The target is a methylated-DNA--[protein]-cysteine S-methyltransferase from Alcaligenaceae, a type of DNA repair protein. The binder is a 125-residue nanobody directed at a patch of helices and loops on its surface.

Target sequence: MAIFLRTRDELAEYFDGTRQMFSVPLLLEGSAFQKKVWRALLDIPYGEYVSYGDIAVAVGMQRKHARPVGTAVGQNPITIIVPCHRVLAGSGRLNGYTGGLDRKLALLQREGFDLH

Starting nanobody: QVQLVESGGGSVQAGGSLRLSCAASGRTISDYNMAWFRQAPGKERENVAVIRFIAGRTYYAESVKGRFTISRDNAKNTVYLQMNSLKPEDTAVYYCAAEETPSGGEPTPETMAYWGQGTQVTVSS

Predicted structure:
Amino acid sequence: MAIFLRTRDELAEYFDGTRQMFSVPLLLEGSAFQKKVWRALLDIPYGEYVSYGDIAVAVGMQRKHARPVGTAVGQNPITIIVPCHRVLAGSGRLNGYTGGLDRKLALLQREGFDLH
Amino acid sequence: QVQLVESGGGSVQAGGSLRLSCAASGRTISDYNMAWFRQAPGKERENVAVIRFIAGRTYYAESVKGRFTISRDNAKNTVYLQMNSLKPEDTAVYYCAAEETPSGGEPTPETMAYWGQGTQVTVSS
């Protein structure tokens, strides 16, 4: 199966509501720190979310050092499949998203979140 | 590479408790989803408990909820399974396992990259 056809099909299934997990192999290029952050994003289950501080701890930093994490989250090269939309501020604020907060909220609502 | 060594298994009467330990070496377990699986004779290996590296979230098989607790101590590079109110049906070989590539999905035997040798738990009535 060609990887491009598989990726197209899995995304279509995600938007149809029939897929919650992606199986396509990913090549994520970036700094070691970026890749650690993106790997942590991949562990956030569908229908769940974490804080930027949670990601900081997962990559070996203190919870209070969330700013570099937020930068790396925003530099995610493959949105949706690497689920950066599942990261919120500790307060529950959306903060930011490549492509705009409207898209982040729509993705979260698709996954069953009841956010403001 | 990660190497996992379980300990703490043994025989206990129903209603008793055991604490399993899984000592890791080679790499720190803080970067891994860690899980306990068990296999009773004639049955398939089943997931018992998971502790994810993201946010330290824990998940349990329905059959052990409220009785078993998974935890980790990153300073000791060790994962624990506290097993309380043990029943004869908990008799099995218990395995510690680590998932190297996170998927956000349910850990299965097929998603685990590293396995311990297993430790026998026998619960007599």

Numbering runs sequentially along each chain and follows no antibody scheme. The target's site comprises R39, A40, L42, D43, D54, I55, A58 and V59 in helices, and M21, I44, P45, Y46, E48, Y49, V50 and G60 in loops. All structures and binding changes here are computed, not measured. Each variant is built on and compared with the current lead, initially the starting nanobody.

## Variant 1

How does I54R + R57Y affect complex formation with the target?

Complex formation is predicted to be strongly disfavoured. In the current lead's CDR2, I54 rests against target D43, V50 and I55, while R57 forms a salt bridge with target E48 and a hydrogen bond to the Y49 backbone. The variant cannot be placed reliably. A long, charged side chain in a largely nonpolar spot could be responsible, as could the missing salt bridge.

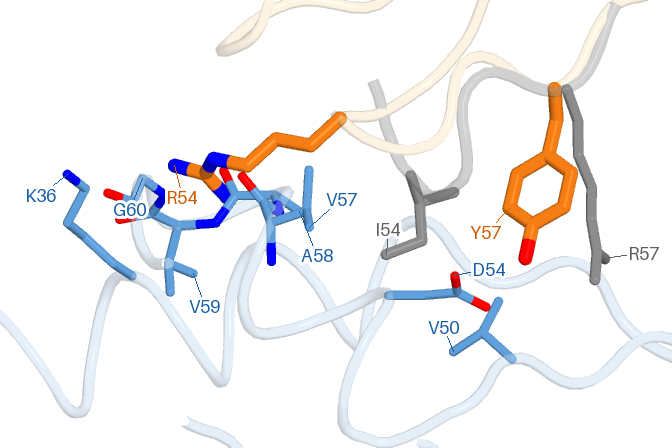
I54R and R57Y overlaid on the earlier pose near target V50, D54 and A58, with old side chains gray, new ones orange and target residues blue. Throughout, dashed lines are the polar contacts of just the one model drawn; some don't hold up in repeat predictions, and the text doesn't count them.

## Variant 2

Is A55E + E99Y + S103H a stronger binder than the current lead, or a weaker one?

A much weaker one, by prediction, with no dependable binding orientation. Beforehand, CDR2's A55 touches target D54, so a glutamate there may be repelled. In CDR3, S103 only grazes the target, and E99 lies near the like-charged target D43. Any benefit from removing that charge fails to rescue the combination.

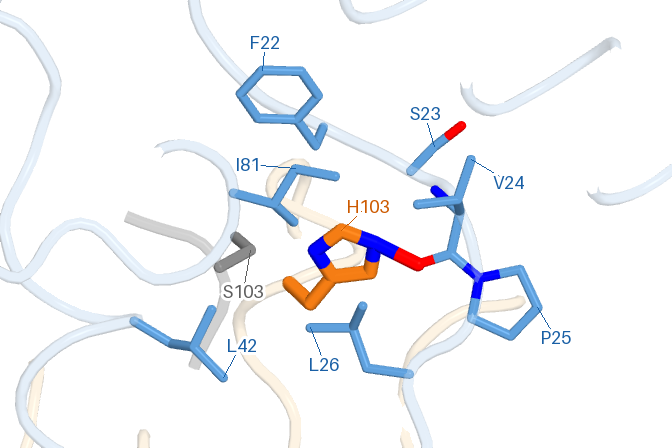
S103H beside target F22, L26 and L42.

## Variant 3

What's the verdict on D31A + E106P?

Favourable: predicted binding improves, and this becomes the current lead. CDR1 position 31 keeps its hydrogen bond to target R39, which uses the binder's backbone. In CDR3, E106 has no lasting contact, whereas proline settles against target M21. Pairing two nonpolar side chains plausibly helps, though neither mutation is tested alone.

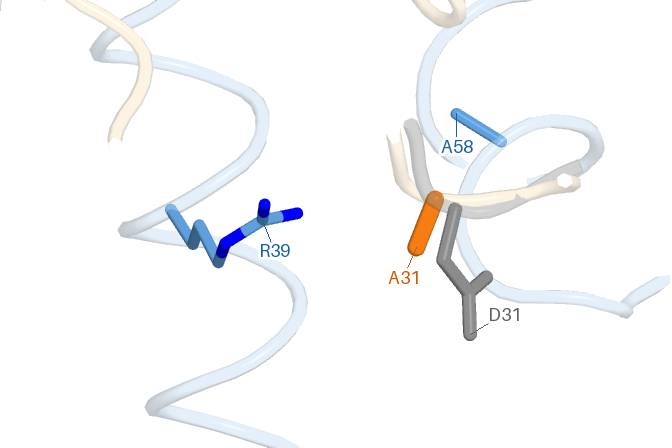
D31A with target R39 and A58.

## Variant 4

Does A31Q + R52K + Y59H lose affinity for the target?

Yes, predicted affinity is lost. Q31 gives up the backbone bond to target R39. In CDR2, K52 preserves the salt bridge to target D43, but H59 only brushes target E48, where the longer tyrosine both packs and hydrogen-bonds. The losses at positions 31 and 59 offer the likeliest explanation.

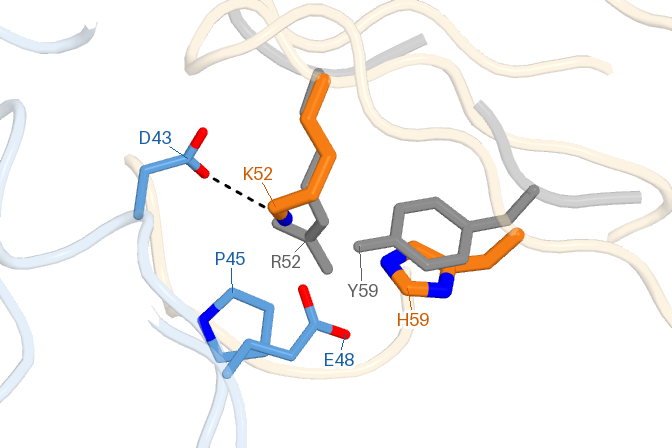
R52K and Y59H with target D43, P45 and E48.

## Variant 5

What does A31N + P106I do to complex formation?

It is predicted to leave complex formation about the same, so the current lead stays. N31 retains the backbone bond to target R39. I106 loses proline's contact with target M21, while binder F53 gains one with target R39, and these changes may offset each other.

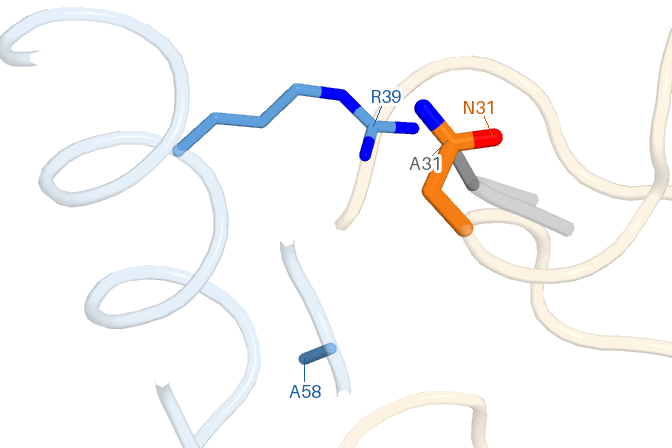
A31N near target R39 and A58.

## Variant 6

Which better describes R52N + P102D: stronger than the current lead, or weaker?

Far weaker, the model predicts, and no trustworthy complex emerges. In the current lead, R52 pairs with target D43, and CDR3's P102 nestles against target R39, L42 and D43. The mutations remove a positive charge and add a negative one beside the same aspartate, probably a poor electrostatic match.

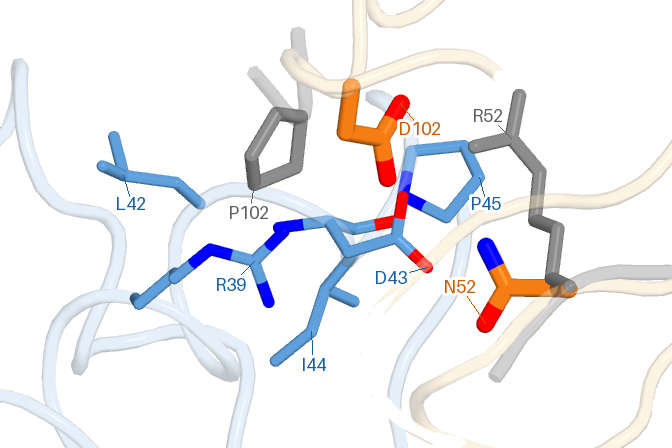
R52N and P102D overlaid on the earlier pose, with target R39, L42, D43 and P45.

## Variant 7

What's the verdict on I54V + S103T?

Favourable, with better predicted binding, and both mutations carry forward. V54 keeps contact with target D43 and V50 and trades I55 for A40 and A58. Nearby, binder F53 gains target R39, while binder R52 loses target P45. T103, like serine, only skims target M21 and L42, so the smaller valine's fit seems the likelier cause, although it is not isolated.

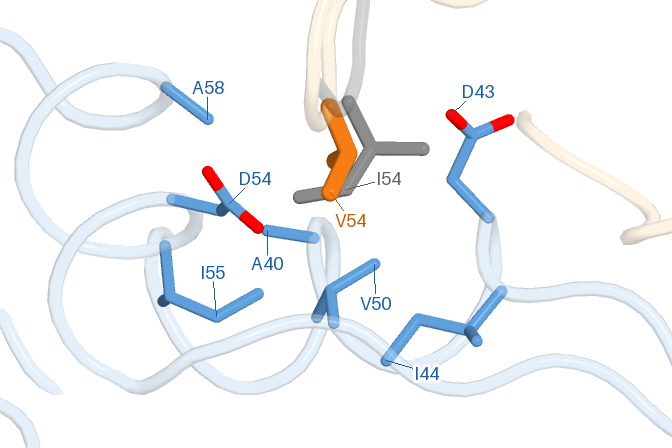
I54V among target A40, D43, V50, I55 and A58.

## Variant 8

Does F53S + R57H lose affinity?

Yes, predicted affinity falls steeply, and the variant's placement is uncertain. The F53 ring in CDR2 spans target R39, A40, D43 and A58, a surface serine is too small to cover. Histidine, shorter than arginine and mostly neutral, is unlikely to replace the salt bridge from R57 to target E48. Either loss could dominate.

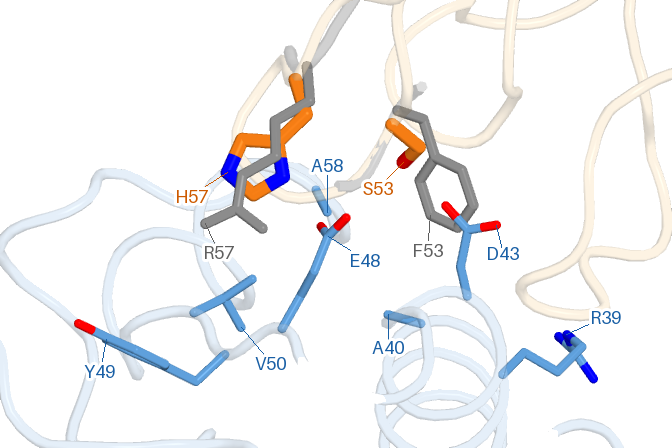
F53S and R57H with target R39, A40, D43, E48 and A58.

## Variant 9

How does complex formation respond to G104D + G105H?

It is predicted to be heavily disfavoured. Both new CDR3 side chains reach target M21, and binder V54 adds a backbone bond to target D43. However, the backbone-to-backbone hydrogen bond between G104 and target L42 disappears, as does the packing of binder P102 against that leucine. The flexible glycine pair may permit a loop shape that these replacements disturb.

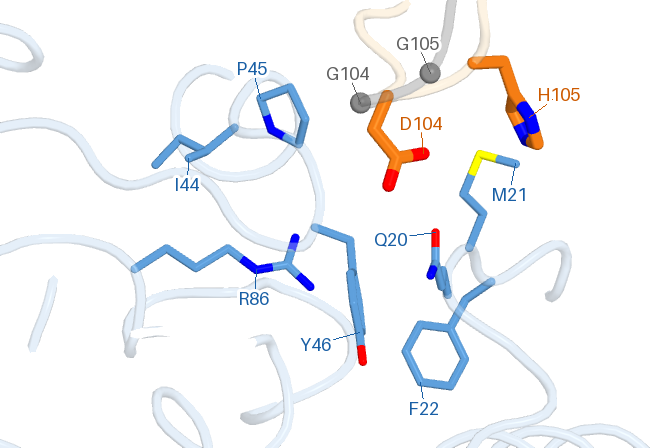
G104D and G105H near target M21, I44 and P45.

## Variant 10

Is S30N + A55N + P102E a stronger or a weaker binder than the current lead?

It is expected to be far weaker, and has no convincing bound arrangement. Beforehand, CDR1's S30 lightly meets target A58, and A55 lies against target D54. Replacing P102 again puts an acid beside target D43, which suggests repulsion, but the two asparagines may also contribute.

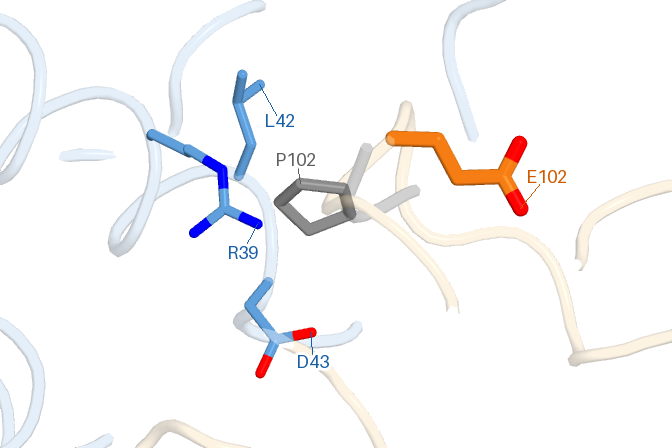
P102E overlaid on the earlier pose beside target R39, L42 and D43.

## Variant 11

What's the verdict on N33G + A55S?

Neutral: predicted binding is essentially unchanged, and neither mutation is kept. Glycine removes the hydrogen bond from CDR1's N33 to target D43, and S55 loses alanine's packing against target D54. The backbones of binder F53 and V54 now bond to target D43, perhaps compensating.

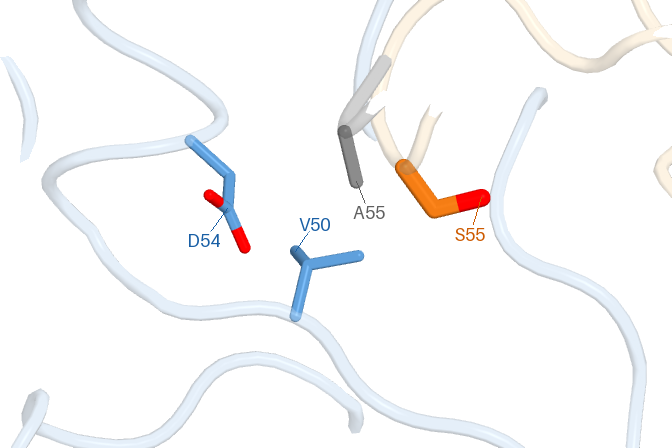
A55S with target V50 and D54.

## Variant 12

Does S30A + P102S + T103P lose affinity for the target?

Yes, modelled affinity drops. Positions 30 and 103 make little contact before or after, but S102 only grazes target L42 and D43, where proline packs. Binder A31 and F53 also lose hold of target R39, and gains elsewhere do not make up the difference. Since serine is uncharged, proline's shape or rigidity may matter, though the new P103 could also distort the loop.

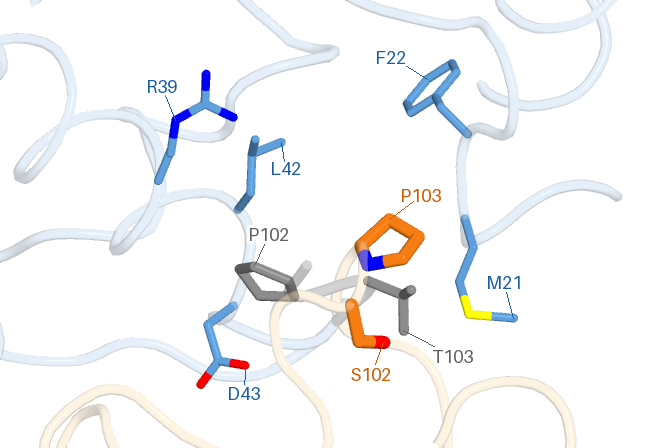
P102S and T103P with target M21, R39, L42 and D43.

## Variant 13

What effect does S30F + N33S + P107F have on complex formation?

Complex formation is predicted to be favoured, making this the current lead. The large F30 ring reaches target G60, and S33 preserves the hydrogen bond to target D43. Binder R52 gains packing against target D43 and P45, and the V54 backbone bonds to that aspartate, although binder F53 loses target R39. CDR3 position 107 makes no steady contact either way, so contacts cannot explain any part it plays.

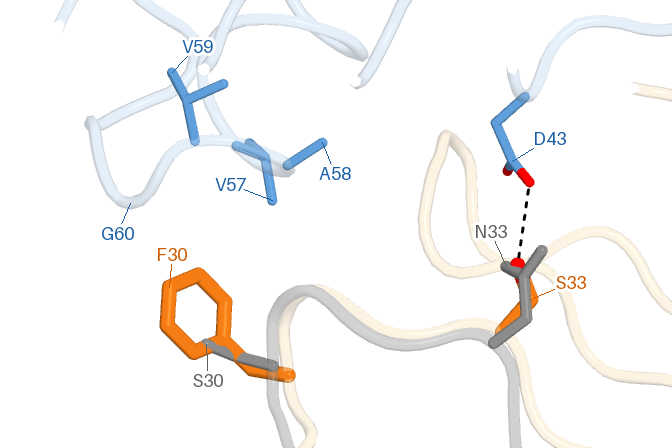
S30F and N33S with target D43, A58 and G60.

## Variant 14

Which better describes Y59K + G104T: a stronger binder than the current lead, or a weaker one?

A weaker one, by prediction. T104 keeps the backbone bond to target L42 and adds packing against L42 and I44, so that bond does not require glycine. K59, despite its complementary charge, loses tyrosine's hydrogen bond and packing with target E48. That loss is the more evident cost.

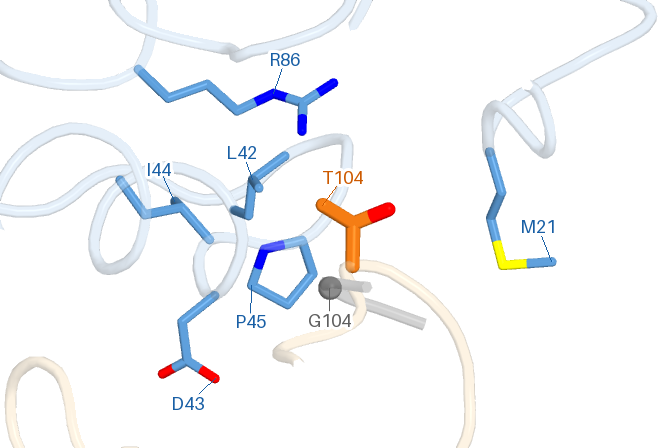
G104T near target M21, L42 and I44.

## Variant 15

What's the verdict on A31D + V54T?

Neutral. Computed binding is about the same, and the current lead stands. D31 adds a salt bridge to target R39. T54 adds hydrogen bonds to target D43 and the A40 backbone, but gives up packing against A40 and A58. Polar groups must shed water to pair, which may cancel the value of these new bonds.

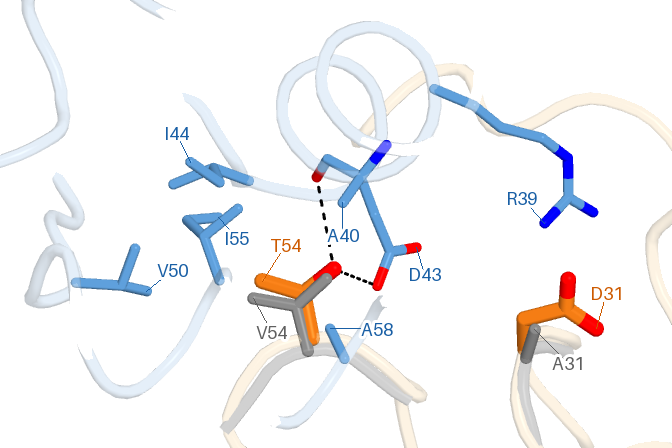
A31D and V54T with target R39, A40, D43 and V50.

## Variant 16

Does R52I + E100R + G104F lose affinity?

Yes, a large loss is predicted, with no reliable pose. Isoleucine cannot reproduce the salt bridge from R52 to target D43. CDR3's E100 bonds through its backbone to target R39, so arginine there may bring like charges together. Phenylalanine may also crowd the close approach of G104 to target L42. These effects cannot be separated.

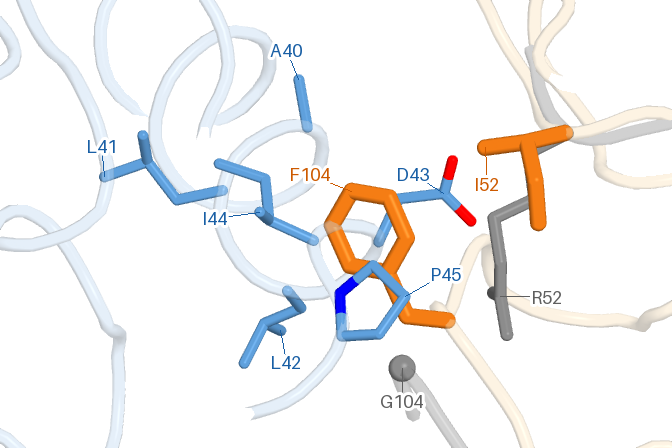
R52I and G104F overlaid on the earlier pose, with target L42, D43 and P45.

## What the target wants

The best design overall is variant 13, which carries S30F + D31A + N33S + I54V + S103T + E106P + P107F and is predicted to bind far better than the start.

Final sequence: QVQLVESGGGSVQAGGSLRLSCAASGRTIFAYSMAWFRQAPGKERENVAVIRFVAGRTYYAESVKGRFTISRDNAKNTVYLQMNSLKPEDTAVYYCAAEETPTGGPFTPETMAYWGQGTQVTVSS

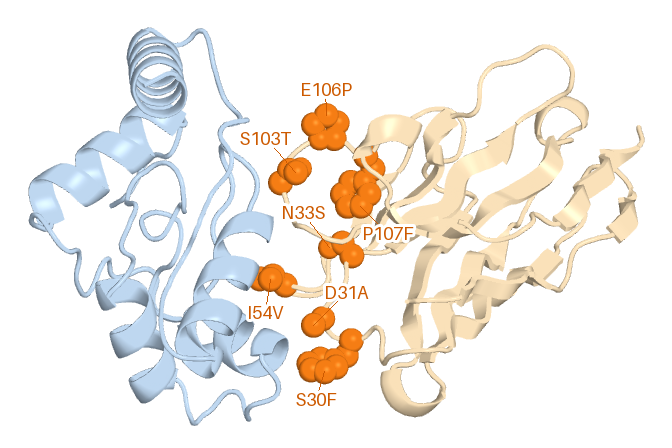
The whole final complex, with the target pale blue, the binder pale orange and side chains that differ from the start as orange spheres.

Because every variant combines mutations, preferences at single positions remain inferences. The predictions favour a CDR2 that complements the target's acids, with positive R52 at D43, and positive R57 and aromatic, hydrogen-bonding Y59 at E48. Between them, aromatic F53, compact V54 and small A55 cover the surface around target A40, V50, D54 and A58.

In CDR3, they favour P102 against target R39, L42 and D43, a position 104 that preserves the backbone bond to target L42, and P106 near target M21. CDR1 appears more tolerant, with the best combination offering a large nonpolar residue at 30, a backbone bond from 31 to target R39 and a small hydrogen-bonding residue at 33.

The predictions argue against acids at binder positions 55 and 102, bulky charge at 54, and replacing the CDR2 arginines or aromatic rings. They favour extra contacts mainly when the existing hold on target L42, D43 and E48 survives.